Mutating a nanobody against a HicB-like antitoxin

The target was HicB-like antitoxin of toxin-antitoxin system domain-containing protein.

Target sequence: MKDHYTVEVFWSDEDKGFIAFVHELEGCSAWGETREAALREVETAIGLWLEAAKEMGRQIPLPNPPALSFH

Starting nanobody, numbered sequentially: QVQLVESGGGLVQAGDSLRLSCAASGRTSSRAPSGWFRQALGKEREFVAVIVGREGNTYYTDSVKGRFTISRDNAKNTVYLQMNSLKPEDTAVYYCARSQIFVDIGVELEKLYSYWGQGTQVTVSS

This is the structural model for those sequences.
């Protein structure tokens, strides 16, 4: 199964670091001191989320990339 | 780099209470899952308790529910485990663990946790 989920990385003043957030997977994110660290941690989070969802019988969301519209 | 420093272990009698502390140093998020695992001699390490998220949701293994309470002090970057009504079967090395992942799923799994303390011995005599 390909893992083409959309990840957004942004600075969080509350967490004093970067958050990597997975749009299609509710409640799936990770923290890092750098953008790169947050991205590495979120790969682990995706794997754990999918594993737990399968065990619980939850439907696995399909990737839903954003439509690209540039002005 | 995150370092975890545990304290509060020791030798006590059945029925006594102990409070374990885990102070974190380095850059962390206050929302990250923080928890306690334990390993009795000759057994696999097992989940005990975790606190996660902005609201501080807590999860416990069944054998400690009602006796153990996990809490945190975000100003001190410290997580506590209050252990009441201790039993000989609670004897173990207790490990503090911290994650960089913000999920409510799988919080009992060791692979969620990237940082671990060195462990503190709790011995409960009958």
């Amino acid at each position: 199964m390909k893992d083409h989920y959309t990840v957004e990385v942004f600075w969080s003043d509350e967490d004093k670091g970067f958050i990597a957030f997975v749009h299609e997977l509710e409640g799936c994110s990770a923290w890092g001191e750098t953008r790169e660290a947050a991205l590495r941690e979120v790969e682990t989070a995706i794997g754990l989320w999918l594993e737990a969802a399968k065990e619980m019988g939850r439907q696995i969301p399909l990737p839903n990339p954003p439509a690209l519209s540039f002005h | 780099q995150v370092q975890l420093v545990e304290s509060g272990g020791g030798l006590v009698q059945a029925g006594d209470s102990l409070r374990l502390s885990c102070a974190a140093s380095g850059r962390t998020s206050s929302r990250a899952p923080s928890g306690w695992f334990r390993q009795a001699l000759g057994k696999e390490r097992e989940f005990v308790a975790v606190i996660v998220g902005r609201e501080g949701n807590t999860y416990y293994t069944d054998s400690v529910k009602g006796r153990f309470t996990i809490s945190r002090d975000n100003a001190k970057n410290t997580v506590y485990l209050q252990m009441n009504s201790l039993k000989p079967e609670d004897t173990a090395v207790y490990y503090c663990a911290r994650s960089q992942i913000f999920v409510d799923i799988g919080v009992e799994l060791e692979k969620l946790y990237s940082y671990w303390g060195q462990g503190t011995q709790v011995t409960v005599s009958s």

All structures and binding outcomes here were computed, not measured.

Step 1. Arg27His changed a binder CDR1 residue that touched target Trp31, salt-bridged Glu33 and hydrogen-bonded to the Lys16 backbone. Predicted affinity turned out about the same, and the parent sequence stayed. Histidine kept the target Trp31 contact and bonded to the Asp15 backbone, suggesting the salt bridge was dispensable.

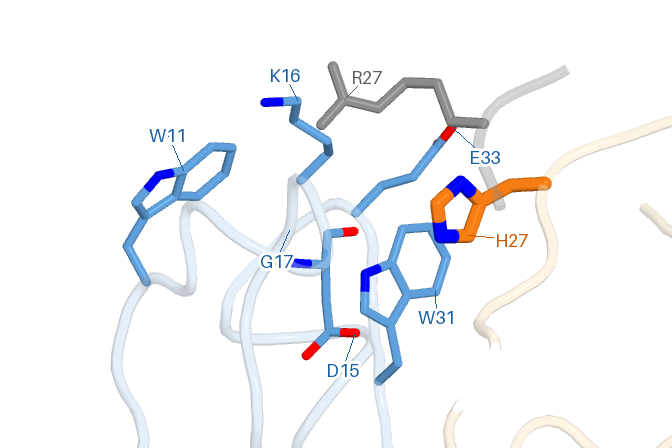
Arg27His near target Asp15, Lys16, Trp31 and Glu33, with the old side chain gray, the new orange and target residues blue. Throughout, dashed lines are the polar contacts of just the one model drawn; some don't hold up in repeat predictions, and the text doesn't count them.

Step 2. Phe102Gln and Lys111Phe came together in CDR3, where phenylalanine had touched target Ile19 and Trp31, and lysine had touched Leu48 and paired with Glu51. According to the model, binding increased greatly, and both entered the parent sequence. Gln102 kept a backbone hydrogen bond with target Ser29 and added a side-chain one, while Phe111 covered target Leu48, Glu51 and Ala52. Either the extra bond or the helix packing could have been responsible.

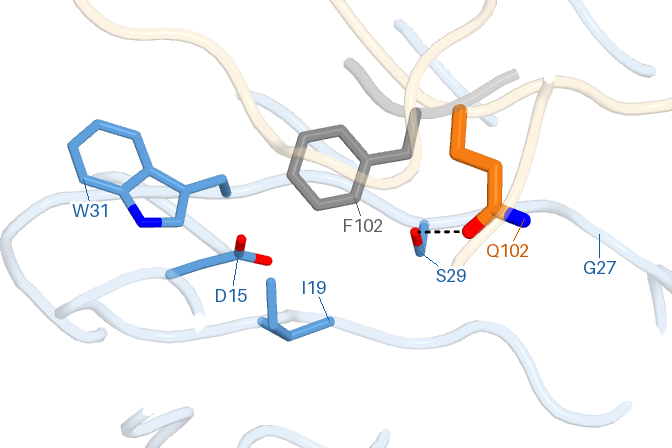
Phe102Gln beside target Ile19, Gly27, Ser29 and Trp31.

Step 3. Arg31Lys and Asp104Val replaced an arginine that salt-bridged target Asp15 and touched Ile19, and an aspartate backbone-bonded to target Gly27. With both, the binder was expected to bind less tightly, so neither was kept. Valine preserved the backbone bond, but lysine hardly reached target Asp15, making the lost salt bridge a plausible, unisolated cause.

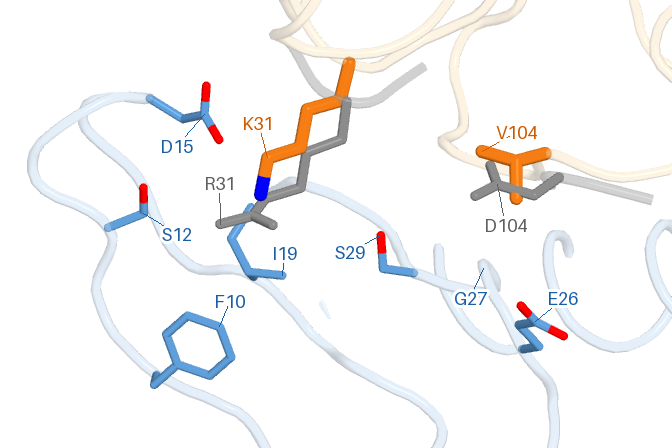
Arg31Lys and Asp104Val with target Asp15, Ile19 and Gly27.

Step 4. Gln102Met and Phe111Thr altered the residues facing target Ser29 and the Leu48 helix. When the binder carried both, its computed affinity fell sharply, and they were dropped. Methionine reached target Ile19 and Ala30 but lacked glutamine's side-chain hydrogen bond, while threonine only grazed Leu48. Either loss may have mattered.

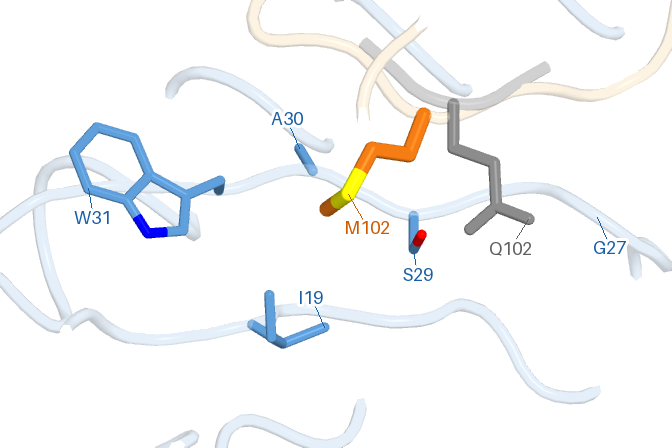
Gln102Met near target Ile19, Ser29 and Ala30.

Step 5. Ile101Leu reshaped a CDR3 side chain resting on target Ala30, Ala45 and Leu48. It made for a better predicted binder and joined the parent sequence. Leucine traded target Leu48 for Glu41 and Thr44, so branching farther from the backbone may have suited this stretch of helix.

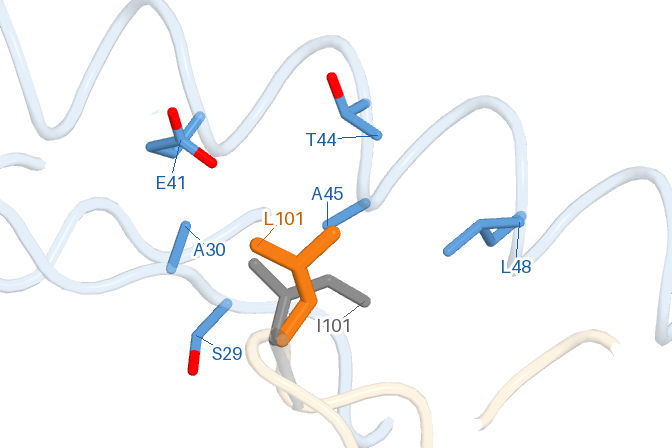
Ile101Leu among target Glu41, Thr44, Ala45 and Leu48.

Step 6. Ile105Asn put an amide where isoleucine had met target Trp49, Ala53 and Arg58. The modelled verdict was much weaker binding, and the mutation was discarded. Asparagine hydrogen-bonded to target Arg58 and the Trp49 backbone, but this probably failed to repay the cost of stripping water from a polar group.

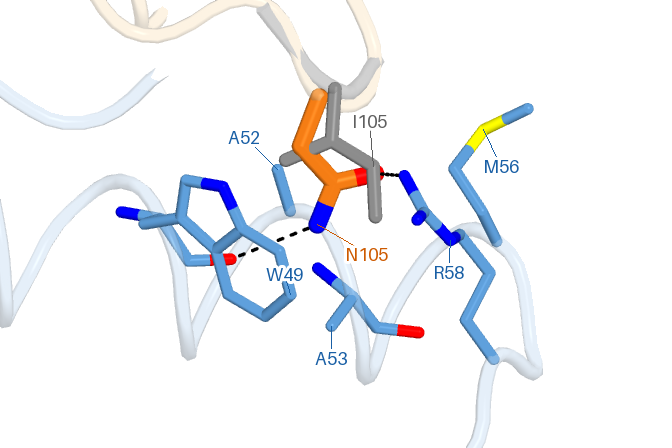
Ile105Asn beside target Trp49, Ala53 and Arg58.

Step 7. Arg31Lys, now alone, changed the binder's contact with target Asp15 and Ile19. Predicted affinity turned out far lower, so arginine stayed. Lysine formed salt bridges with target Glu14 and Asp15 but left Ile19, and some CDR3 packing disappeared. Positive charge alone apparently could not replace arginine's reach and broad, flat tip.

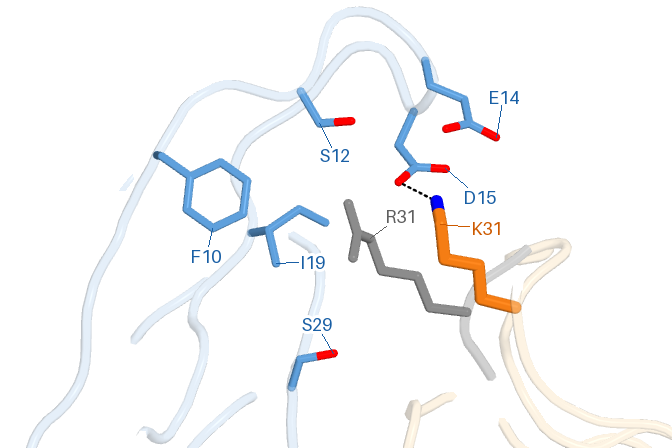
Arg31Lys near target Glu14, Asp15 and Ile19.

Step 8. Arg54Tyr replaced the CDR2 arginine that salt-bridged target Glu14. In the model, it greatly decreased binding and was not retained. Tyrosine lay against that glutamate and hydrogen-bonded to it, while binder Arg31, Gln102 and Val103 lost some packing. The ring may have shifted the interface unfavorably, despite new contacts elsewhere in CDR1.

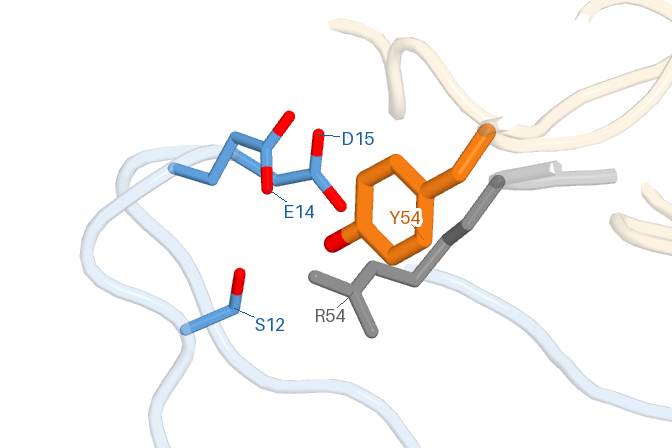
Arg54Tyr with target Ser12, Glu14 and Asp15.

Step 9. Arg31Gln removed the charge from the side chain touching target Asp15 and Ile19. With it, the binder was expected to bind far less tightly, and the parent sequence stood. Glutamine scarcely met the aspartate, probably being too short, as well as uncharged, to do either of arginine's jobs.

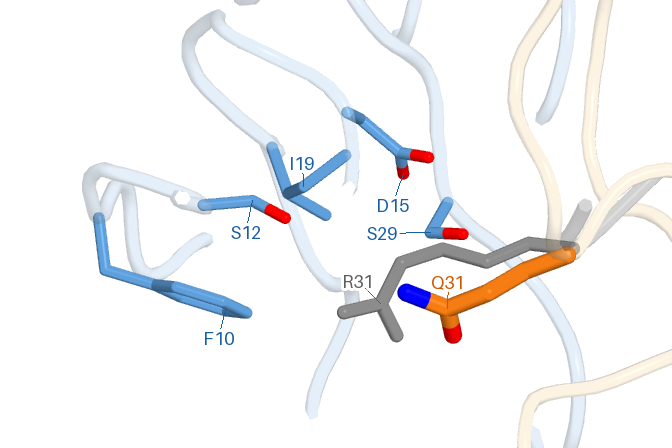
Arg31Gln beside target Asp15 and Ile19.

Step 10. Ser29Tyr enlarged a binder CDR1 residue that had no consistent target contact in the parent sequence. Once the binder carried it, predicted affinity rose, and it was carried forward. Tyrosine settled against target Ile19, Ala30 and Trp31 and hydrogen-bonded to the target's own Ser29. A ring tipped with a hydroxyl likely suited this largely nonpolar strand surface and its polar neighbor.

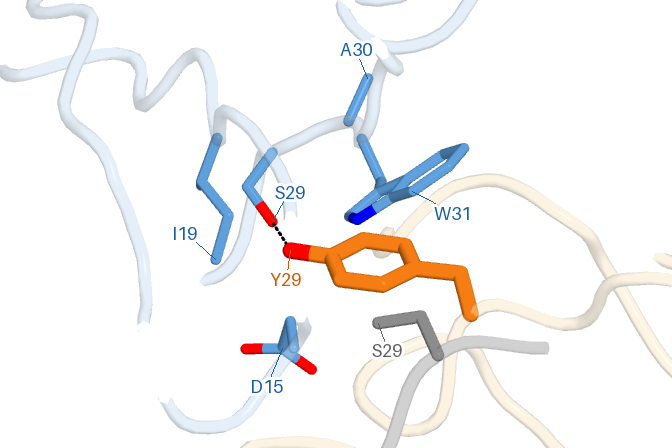
Binder Ser29Tyr with target Ile19, Ser29, Ala30 and Trp31.

Step 11. Gln102Leu and Glu108Asp changed residues touching target Gly27 and Ser29, and target Met56, respectively. The pair made for a far worse binder in the prediction and was rejected. Leucine kept the backbone bond to target Ser29 but not the side-chain one, and the shorter aspartate made no lasting contact. Both losses could have contributed.

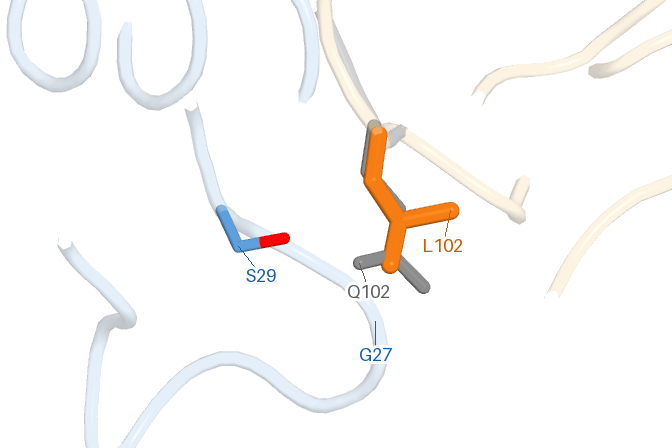
Gln102Leu beside target Gly27 and Ser29.

Step 12. Ile105Phe introduced a ring where isoleucine leaned on target Trp49, Ala53 and Arg58. The computed verdict was greatly worsened binding, so isoleucine remained. Phenylalanine kept those neighbors and added target Ala52 and Met56, so its contacts did not explain the result. Crowding was one possibility, as binder Val103 lost touch with target Ala45.

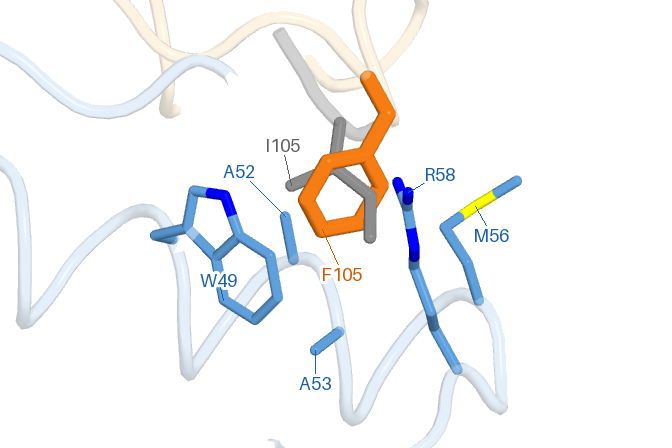
Ile105Phe among target Trp49, Ala52, Ala53, Met56 and Arg58.

Step 13. Val103Thr swapped a methyl for a hydroxyl in a side chain nestled against target Ala45, Leu48 and Trp49. Modelled affinity turned out much lower, and valine was kept. Of those three, threonine touched only Trp49. Since valine and threonine have similar shapes, polarity on a hydrophobic patch was the likely problem.

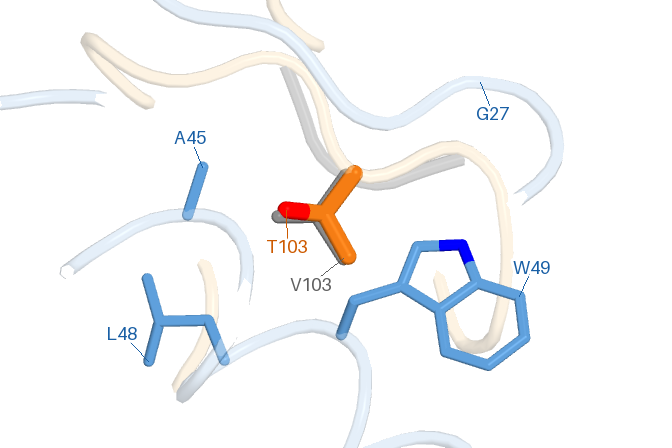
Val103Thr near target Ala45, Leu48 and Trp49.

Step 14. Tyr29Asp replaced the binder ring that covered target Ile19, Ala30 and Trp31 and bonded to target Ser29. According to the model, binding decreased steeply, and tyrosine stayed. Aspartate merely brushed target Trp31, and binder Gln102 lost its side-chain hydrogen bond too. A short, charged residue probably left the nonpolar surface uncovered and may have repelled nearby target Asp15.

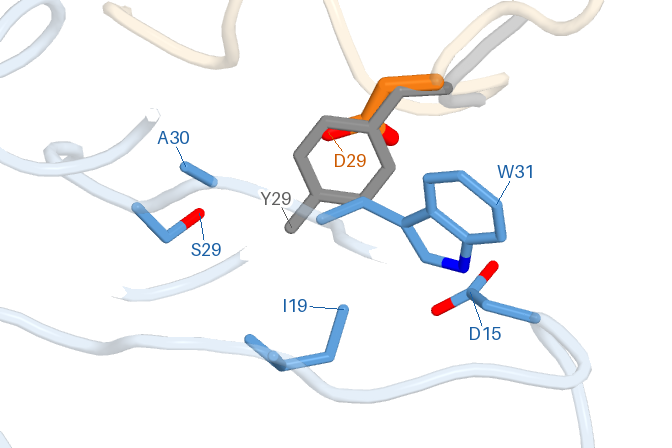
Tyr29Asp with target Asp15, Ile19, Ser29 and Trp31.

Step 15. Ile105Ser shrank the residue contacting target Trp49, Ala53 and Arg58. With serine, the binder was expected to bind less tightly, leaving the parent sequence unchanged. Only its contact with target Trp49 survived. Together with the asparagine and phenylalanine results, this suggested a preference for a medium-sized nonpolar side chain.

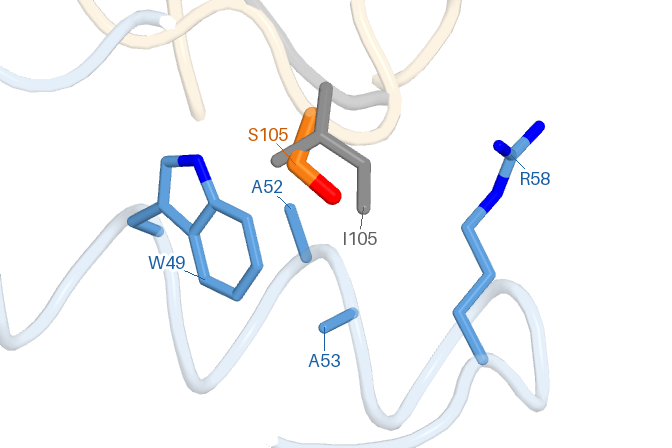
Ile105Ser beside target Trp49, Ala53 and Arg58.

Step 16. Arg54Thr and Leu101Ile changed the arginine paired with target Glu14 and the leucine lying along target Glu41, Thr44 and Ala45. When the binder carried both, predicted affinity held roughly steady, and neither was adopted. Threonine had no stable contact, while isoleucine touched target Ala30, Glu41, Ala45 and Leu48. Their effects could not be separated, but the salt bridge seemed nonessential, hinting that Arg54Tyr had cost more than a charge.

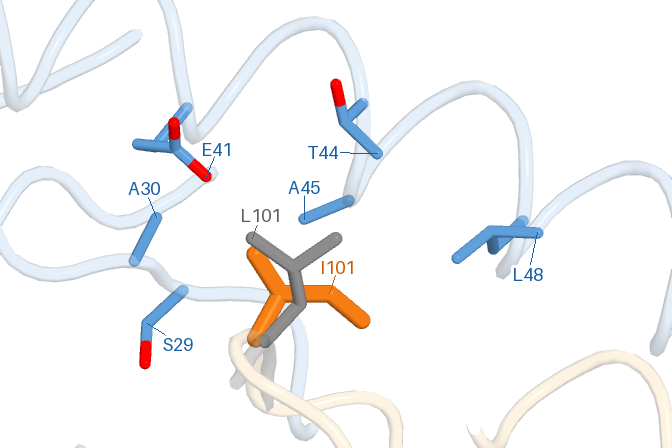
Leu101Ile among target Ala30, Glu41, Ala45 and Leu48.

The best design carried Ser29Tyr, Ile101Leu, Phe102Gln and Lys111Phe. It was predicted to bind far better than the starting nanobody, with a confidently modelled interface.

Final sequence: QVQLVESGGGLVQAGDSLRLSCAASGRTYSRAPSGWFRQALGKEREFVAVIVGREGNTYYTDSVKGRFTISRDNAKNTVYLQMNSLKPEDTAVYYCARSQLQVDIGVELEFLYSYWGQGTQVTVSS

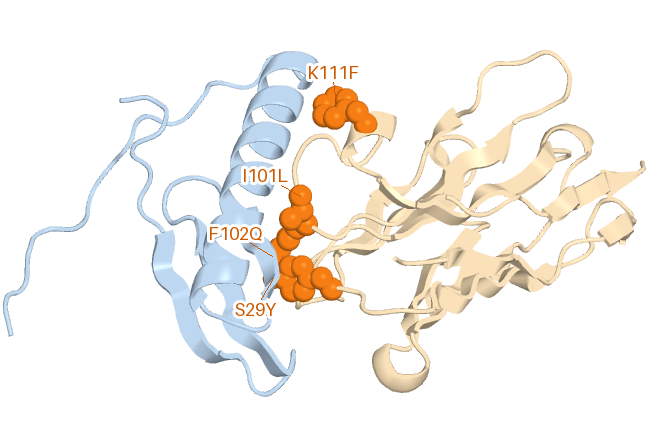
The final complex, with the target pale blue, the binder pale orange and mutated side chains as orange spheres.

Against the target's helical face, the predictions favored hydrophobic CDR3 side chains of fitting size: binder Leu101, Val103 and Ile105. They also favored binder Phe111 on that face and Gln102 hydrogen-bonding to target Ser29, although neither position was ever changed alone. In CDR1, they favored Tyr29 across target Ile19 and Trp31, and Arg31 reaching both target Asp15 and Ile19.

The binder changes to avoid were polar residues at 103 or 105, phenylalanine at 105, tyrosine at 54, aspartate at 29, and lysine or glutamine at 31. Salt bridges from binder positions 27 and 54 appeared more negotiable. Extra contacts alone did not ensure better predicted binding: size and polarity also had to suit the patch beneath.